# Interface replacements in a nanobody against an ACT domain-containing protein

Target, an ACT domain-containing protein from unclassified Hyphomicrobiales (possibly one domain of it): MAELVVKIDNDDAPSGVHSPVAAFKVAEDYGLTLEAIHPESADPNLARWFHVSTSDTQKLQMIADVLRNVPGVSAAYIKPSAELP

Starting nanobody (VHH): EVQLQESGGGLVQAGGSLRLSCAASGRTLIIFYMGWFRQAPGKEREFVAEINWVTGSTYYADSVKGRFTISRDNAKNTVYLQMNSLKPEDTAVYYCAAFALDDPPYYYWGQGTQVTVSS

Modelled complex:
Amino acid sequence: MAELVVKIDNDDAPSGVHSPVAAFKVAEDYGLTLEAIHPESADPNLARWFHVSTSDTQKLQMIADVLRNVPGVSAAYIKPSAELP
Amino acid sequence: EVQLQESGGGLVQAGGSLRLSCAASGRTLIIFYMGWFRQAPGKEREFVAEINWVTGSTYYADSVKGRFTISRDNAKNTVYLQMNSLKPEDTAVYYCAAFALDDPPYYYWGQGTQVTVSS
């Protein structure tokens, strides 16, 4: 099981509407449904974070790379196995 | 500066119990997961237990399931590991780990606390 974490940096609610659609569509093209980490928070520092867990891990790094190039996405990161840095 | 500080390690007889604590201090973190890993001499570091800081969902390695319980105190940014029915095979350095939603997301690690289980 691996987990993809995505930050979507859209400042105001109208901007957020535009940006989440593009990132969500890219993820859906690979069979992944991004969900808000903090779905009930209005705090912008929390509300901009999305995630998905999947057992289908073979292309996950490529998907993260694609997402980083989507407008509004400032981070796309695979939660690693716990290794010392 | 972010620091994770483990405590509660020590020497215990087989069948005994220990409770580990780990507190995150310094800069405010938005923690997504927090948990415990361990490393025995001559072995690779292995996952023990982790808690999703947002949902409270818990995850355990098969080798500790039913014996160890992970829990949290969100207000103190502290995670606990209650270790019951300890076996000599549980002897290791136990490391606290926190996966934070920094920019970019990052894993923070503690310095480790020794747990030694004598037979």
């Amino acid at each position: 099981m691996a987990e993809l974490v995505v930050k979507i940096d859209n400042d105001d609610a109208p901007s957020g509407v535009h940006s989440p659609v593009a990132a969500f569509k890219v993820a859906e093209d690979y069979g992944l449904t991004l969900e808000a980490i903090h779905p009930e928070s209005a705090d912008p520092n929390l509300a901009r974070w999305f995630h998905v867990s999947t057992s289908d891990t073979q292309k996950l790094q490529m998907i993260a790379d694609v997402l980083r190039n989507v407008p509004g996405v400032s981070a796309a990161y695979i939660k690693p196995s716990a290794e010392l840095p | 500066e972010v620091q994770l500080q483990e405590s509660g390690g020590g020497l215990v007889q087989a069948g005994g119990s220990l409770r580990l604590s780990c507190a995150a201090s310094g800069r405010t973190l938005i923690i997504f997961y927090m948990g415990w890993f361990r490393q025995a001499p001559g072995k690779e570091r292995e996952f023990v237990a982790e808690i999703n800081w947002v949902t409270g969902s818990t995850y355990y390695a098969d080798s500790v399931k039913g014996r160890f319980t992970i829990s949290r105190d969100n207000a103190k940014n502290t995670v606990y590991l209650q270790m019951n029915s300890l076996k000599p095979e549980d002897t290791a350095v136990y490391y606290c780990a926190a996966f934070a939603l920094d920019d970019p997301p990052y894993y923070y690690w503690g310095q480790g606390t020794q747990v030694t289980v004598s037979s």

The site on the target spanned strand residues (Glu3, Val5, Lys7, Trp49, His51, Ala75, Tyr77, Ile78), helical Asn45 and Leu46, and loop residues Ile37, His38 and Lys79 to Pro85. Numbering ran sequentially along each chain, not by an antibody scheme. All structures and binding effects were computed, not measured. Each step was compared with the parent sequence, the best design up to that point.

## The CDR loops across the site

Step 1 combined Y33F (CDR1), V54I (CDR2), F99T and L101V (both CDR3). Tyr33 had hydrogen-bonded to target Glu3 and, like Phe99, touched target Lys79. Val54 had rested on target Ile37 and His38, and Leu101 on target Ile37 and Trp49. Against the parent sequence, the set likely lost heavily on binding and was dropped. No reliable pose emerged. The lost hydroxyl and smaller CDR3 side chains were plausible but inseparable causes.

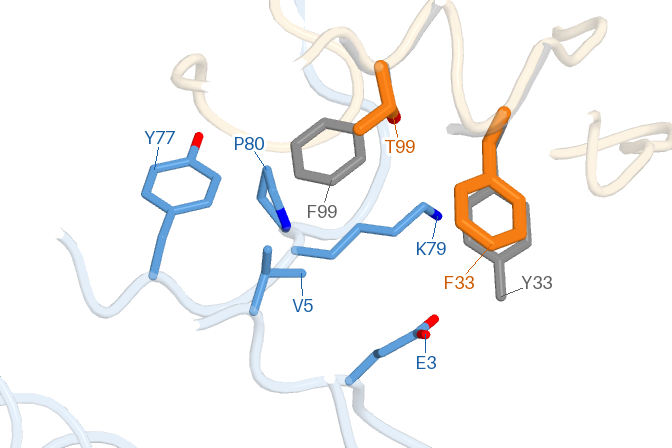
Y33F and F99T laid onto the parent pose near target Glu3, Tyr77 and Lys79, with old side chains gray, new ones orange and target residues blue. Only one of the repeated predictions is pictured each time, with dashes for its possible hydrogen bonds; only those that persist from model to model count as bonds in the text.

Step 2 made V54I alone, where valine had met target Ile37 and His38. The replacement seemed to diminish predicted affinity and was not kept. Its pose was uncertain, but the result suggested little room for an extra carbon.

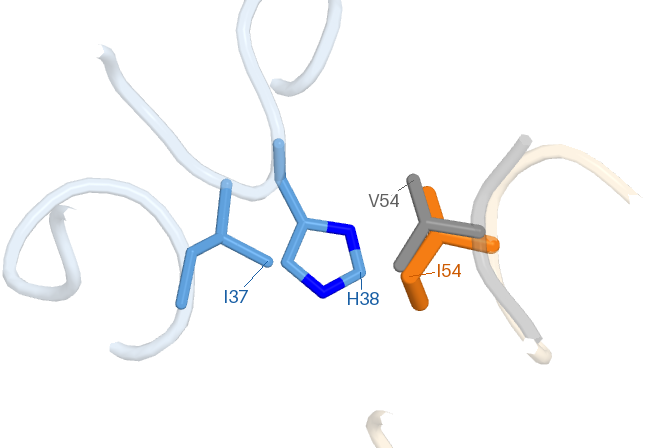
V54I beside target Ile37 and His38.

Step 3 made L101H, at the CDR3 leucine lying against target Ile37 and Trp49. Introducing it was predicted to lower binding sharply, and it was discarded. The complex could not be modelled confidently. A flat, polar ring probably suited this hydrophobic patch less well than leucine's shape.

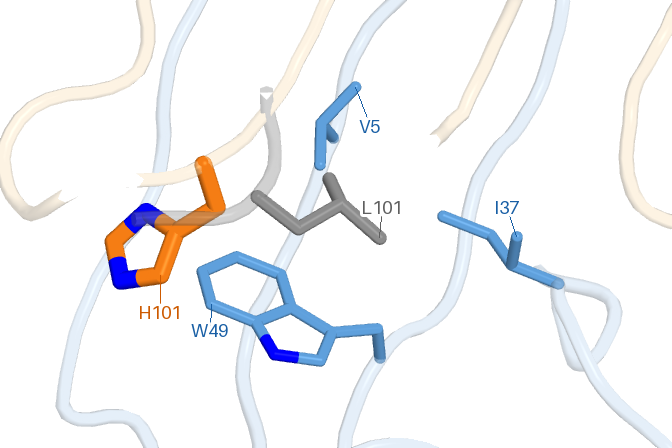
L101H near target Val5, Ile37 and Trp49.

Step 4 made P105K in CDR3, where proline had sat against target Trp49 and Tyr77. Against the parent sequence, it likely lost by a wide margin on binding, so proline stayed. No dependable pose was found. Proline may have both stiffened the loop and offered a compact surface to the aromatic rings.

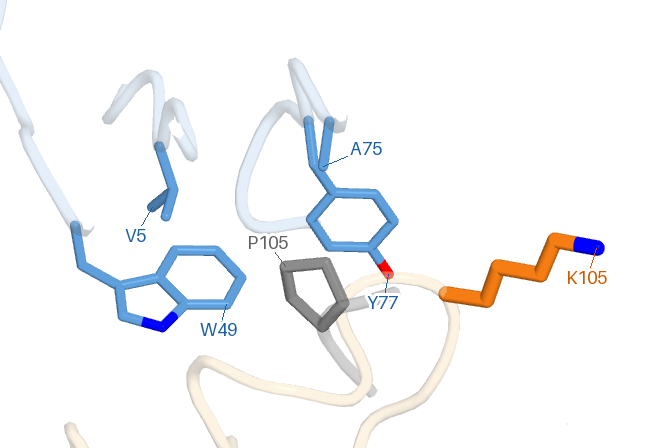
P105K laid onto the parent pose near target Trp49 and Tyr77.

Step 5 combined E50I, V54T, L101Q and Y107W. Glu50 in CDR2 had formed a salt bridge with target Lys79, while Tyr107 in CDR3 had hydrogen-bonded to that lysine and touched target Pro80. Val54 and Leu101 had flanked target Ile37. The set seemed to diminish predicted affinity greatly and was rejected, with no trustworthy pose. It removed a charge pair and made hydrophobic positions polar, but no single cause was isolated.

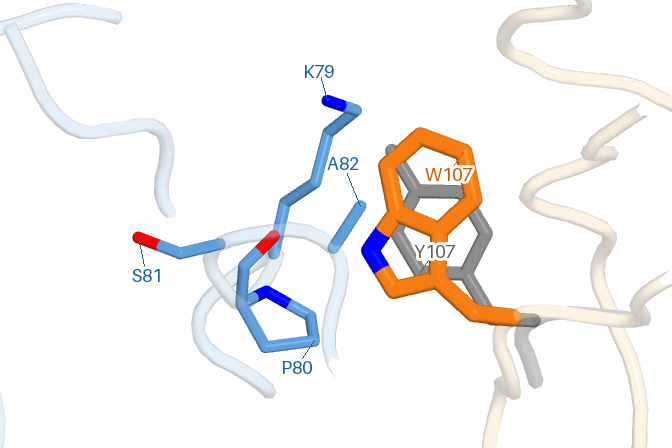
Y107W laid onto the parent pose near target Lys79 to Ala82.

## CDR1 and the surface around target Glu3

Step 6 made Y33R, replacing the tyrosine that had hydrogen-bonded to target Glu3 and leaned on target Lys79. Introducing it was predicted to lower binding steeply, and tyrosine was retained. The binder could not be placed with confidence. Arginine might have paired with the glutamate, but it gave up the phenol ring and would have brought positive charge near the lysine.

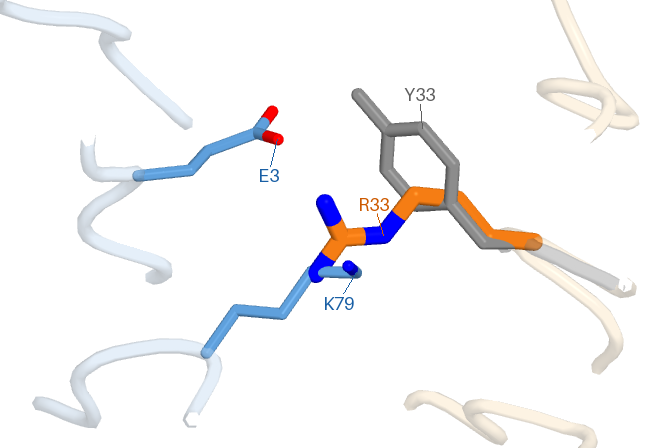
Y33R laid onto the parent pose near target Glu3 and Lys79.

Step 7 combined L29F and F32Y in CDR1 with A100L and P104K in CDR3. Only Phe32 had made steady contact, with target Glu3, Val5, Ile37 and His51. Against the parent sequence, the set likely won on binding, and it became the new parent.

Tyr32 kept most of that packing and added hydrogen bonds to target Glu3 and His51. Phe29 reached target Asn45, while Leu100 and Lys104 made no steady contact. Elsewhere, Pro105 gained target Val5, Ile30 left target Leu46, and Leu101 left target Ile37. A hydroxyl satisfying polar groups beside a hydrophobic patch was an attractive explanation, although F32Y was never tested alone.

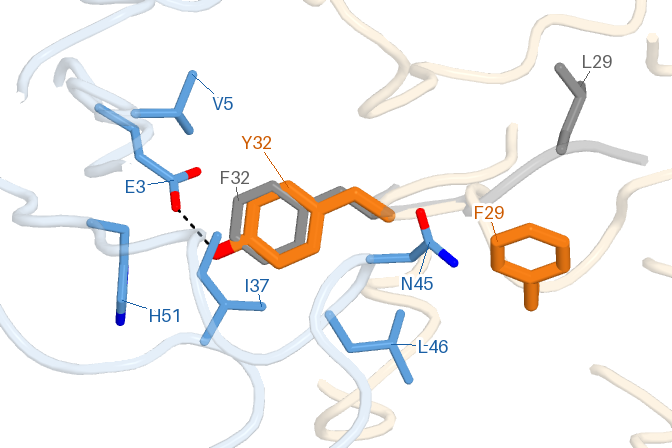
F32Y and L29F near target Glu3, Ile37, Asn45 and His51.

Step 8 combined Y32W, Y33F, F99M and L101T. Both tyrosines had hydrogen-bonded to target Glu3, and Tyr32 also to target His51. Phe99 had lain on target Tyr77 and Lys79, and Leu101 on target Val5 and Trp49. The set seemed to diminish predicted affinity severely and was dropped. No credible pose remained. Removing both hydroxyls may have mattered, as may the altered CDR3 packing.

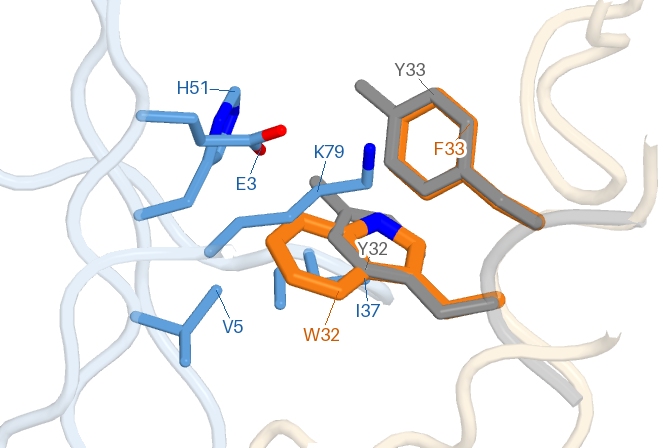
Y32W and Y33F laid onto the parent pose near target Glu3, His51 and Lys79.

Step 9 combined Y33V, F99Y, L101K and D103R. The first three positions had contacted target Glu3, Lys79 and Trp49, respectively, and Asp103 in CDR3 had formed a salt bridge with target Lys7. Introducing the set was predicted to lower binding markedly, and it was discarded. The pose was unresolved. Possible causes included a reversed charge facing Lys7 and a lysine on the hydrophobic patch.

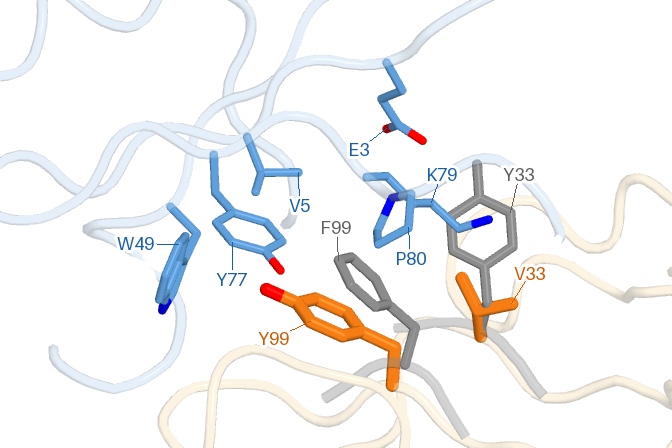
F99Y and Y33V laid onto the parent pose near target Glu3, Tyr77 and Lys79.

## CDR3 and the target stretch from Tyr77 to Pro80

Step 10 made Y106Q, at a CDR3 position with no steady target contact. Against the parent sequence, it likely won on binding and was carried forward. Gln106 also stayed clear of the target, but other contacts moved. Leu101 regained target Ile37, the Asp102 backbone hydrogen-bonded to target Tyr77, and Pro105 traded target Val5 and Trp49 for Pro80. Tyr32 lost target Val5. The benefit was presumably indirect, through the way the loop settled.

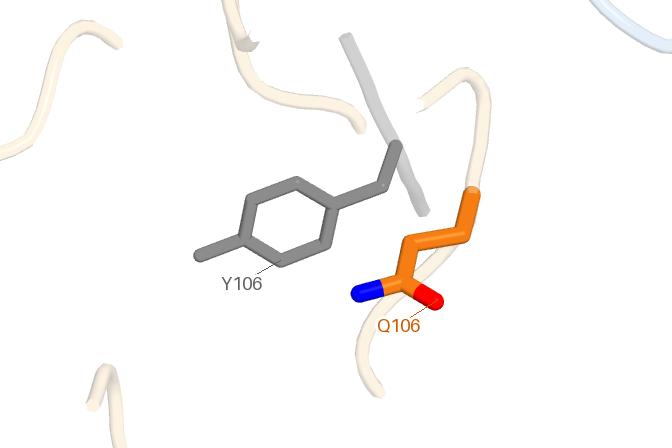
Y106Q, with no target residue close enough to be drawn.

Step 11 made Y107S, at the tyrosine hydrogen-bonded to target Lys79. The replacement seemed to diminish predicted affinity substantially and was rejected. No firm pose was obtained. Serine kept a hydroxyl but probably lacked the ring's reach and bulk.

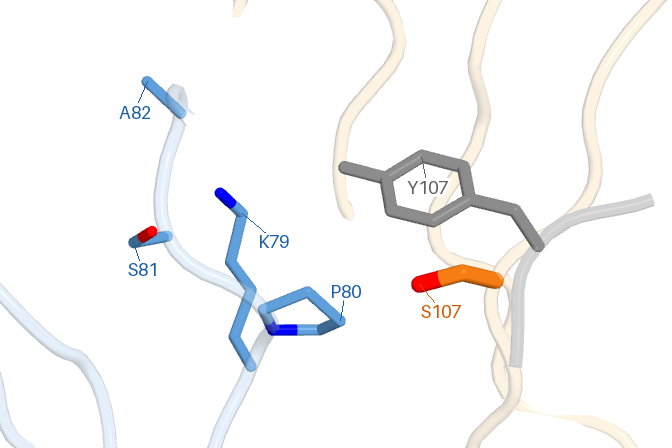
Y107S near target Lys79 to Ala82.

Step 12 combined Y32W, L100I, D102A and P105L. Tyr32 had hydrogen-bonded to target Glu3 and His51. Leu100 had grazed target Tyr77, the Asp102 backbone had bonded to it, and Pro105 had touched it and target Pro80. Introducing the set was predicted to lower binding greatly, and it was not kept.

The binder shifted. Trp32 still bonded to target Glu3 but lost His51 and spread toward Tyr77, Ile78 and Lys79. The Ala102 backbone bonded to target Trp49 and the Leu105 backbone to target Tyr77, while Ile100 made no steady contact. New CDR1 packing came with the loss of contacts at Phe37, Val54 and Phe99, suggesting that the fresh contacts did not compensate for the displaced fit.

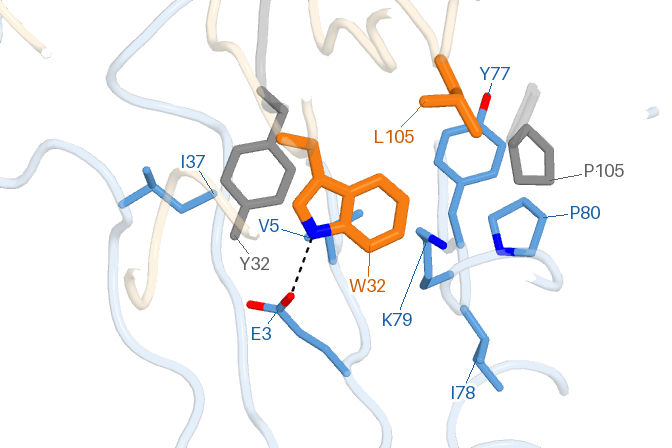
Y32W and P105L near target Glu3, Tyr77, Lys79 and Pro80.

Step 13 combined Y32V, Y33F, P105I and Y107F. The tyrosines had hydrogen-bonded to target Glu3, His51 and Lys79, and Pro105 had rested on target Tyr77 and Pro80. Against the parent sequence, the set likely lost badly on binding and was dropped. The pose was indeterminate. Stripping the hydroxyls could have left charged target groups without partners, though the proline was lost too.

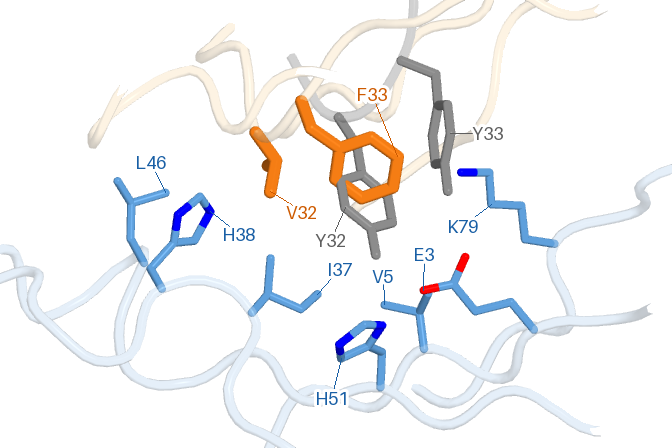
Y32V and Y33F near target Glu3, His51 and Lys79.

## The target's Ile37–Trp49 patch and Tyr77–Lys79 edge

Step 14 made L101I, where leucine had bridged target Ile37 and Trp49. The replacement seemed to diminish predicted affinity sharply and was rejected. Ile101 touched only Trp49. Branching closer to the backbone probably cost the reach to Ile37, so hydrophobicity alone appeared insufficient.

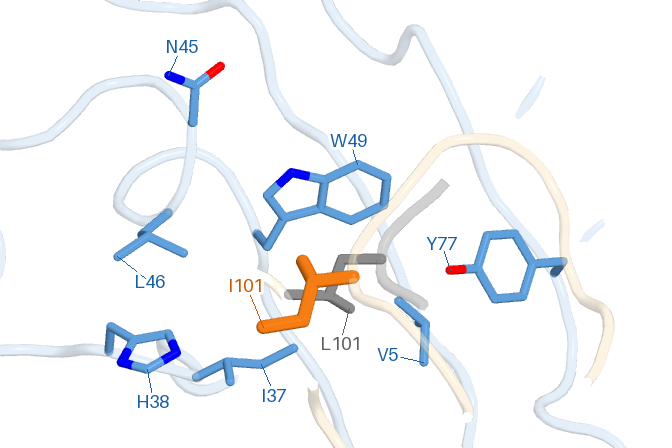
L101I near target Ile37 and Trp49.

Step 15 made V54L in CDR2, where valine had touched target His38. Introducing it was predicted to lower binding, and valine stayed. Leu54 additionally reached target Ile37 and Leu46, and Tyr32 gained target Lys79. However, Tyr33 lost its hydrogen bond to target Glu3, and Glu50 its salt bridge to target Lys79. The larger side chain may have nudged these polar pairs apart, consistent with the limited room inferred from V54I.

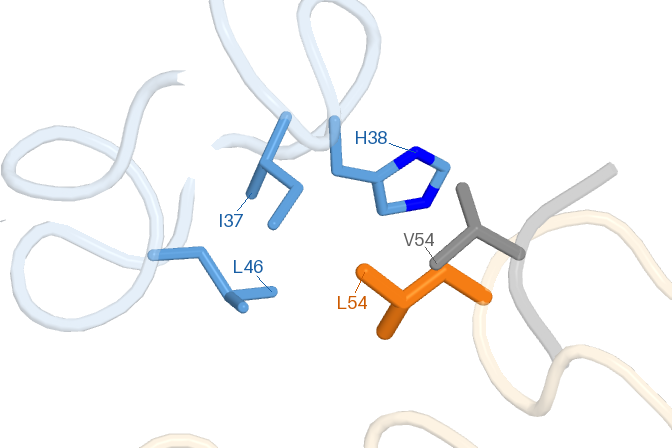
V54L near target Ile37, His38 and Leu46.

Step 16 made Y107L, again at the CDR3 hydrogen bond to target Lys79. Against the parent sequence, it likely lost heavily on binding and was discarded, without a convincing pose. Together with Y107S, this suggested that neither hydrophobic bulk nor a short hydroxyl could stand in for tyrosine.

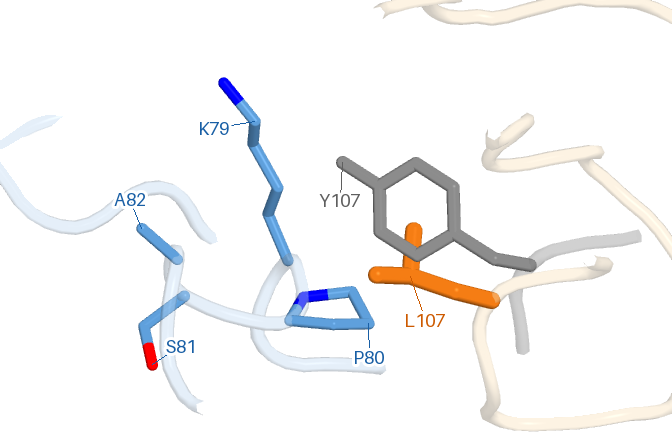
Y107L near target Lys79 to Ala82.

Step 17 made D102Y in CDR3, where the backbone had hydrogen-bonded to target Tyr77. The replacement seemed to diminish predicted affinity greatly and was not kept. Tyr102 lost that bond and only brushed target Trp49. Phe99 and Pro105 both left target Pro80, while Tyr32 regained target Val5 and Pro105 regained target Trp49. Aspartate may therefore have supported the loop's shape, even though its target contact was through the backbone.

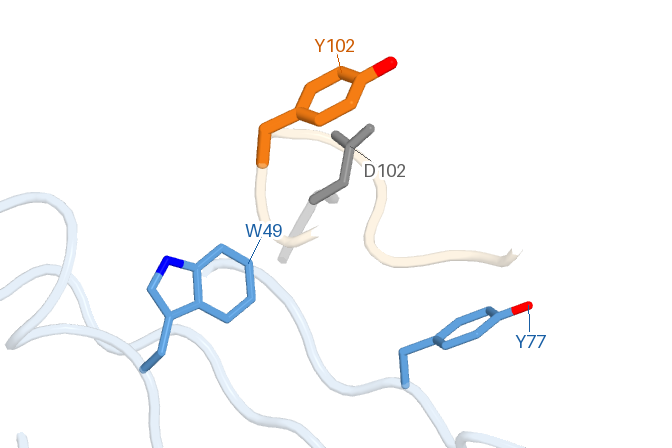
D102Y near target Trp49 and Tyr77.

## The interface as a whole

The best design was that of step 10, carrying L29F, F32Y, A100L, P104K and Y106Q. It was predicted to bind far better than the starting nanobody, with a moderately confident interface.

Final sequence: EVQLQESGGGLVQAGGSLRLSCAASGRTFIIYYMGWFRQAPGKEREFVAEINWVTGSTYYADSVKGRFTISRDNAKNTVYLQMNSLKPEDTAVYYCAAFLLDDKPQYYWGQGTQVTVSS

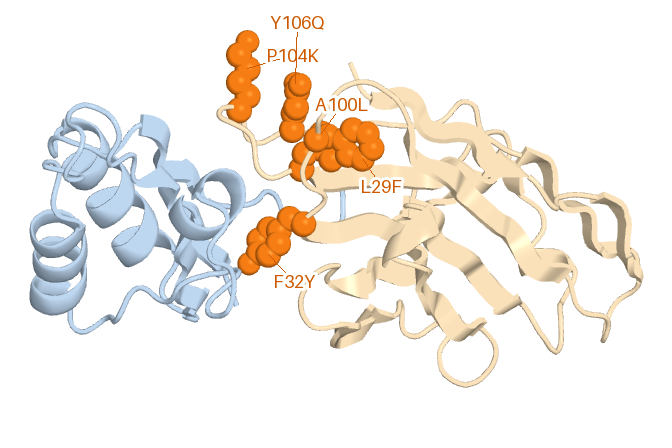
The final complex, with the target pale blue, the binder pale orange and side chains that differ from the start as orange spheres.

The predictions favored polar partners for the target's charged residues: Tyr32 and Tyr33 for Glu3, Glu50 and Tyr107 for Lys79, and Asp103 for Lys7. Single replacements supported Tyr33 and Tyr107, whereas the case for the others rested on contacts and combined replacements.

For packing, they favored leucine at binder position 101 against target Ile37 and Trp49, a small valine at 54 against target His38, and proline at 105 beside Phe99 on target Tyr77 and Pro80. Aspartate at 102 and a non-contacting glutamine at 106 appeared to help position CDR3. Ile30 covered target Asn45 and Leu46, and framework Phe37, Phe47 and Trp109 covered target Ala82 to Leu84, although none of these was varied.

The predictions argued against enlarging position 54 or placing a bulky ring at 102, changing the shape or polarity of Leu101, placing positive charge at 33 or 105, and trading polar pairs for extra hydrophobic contact.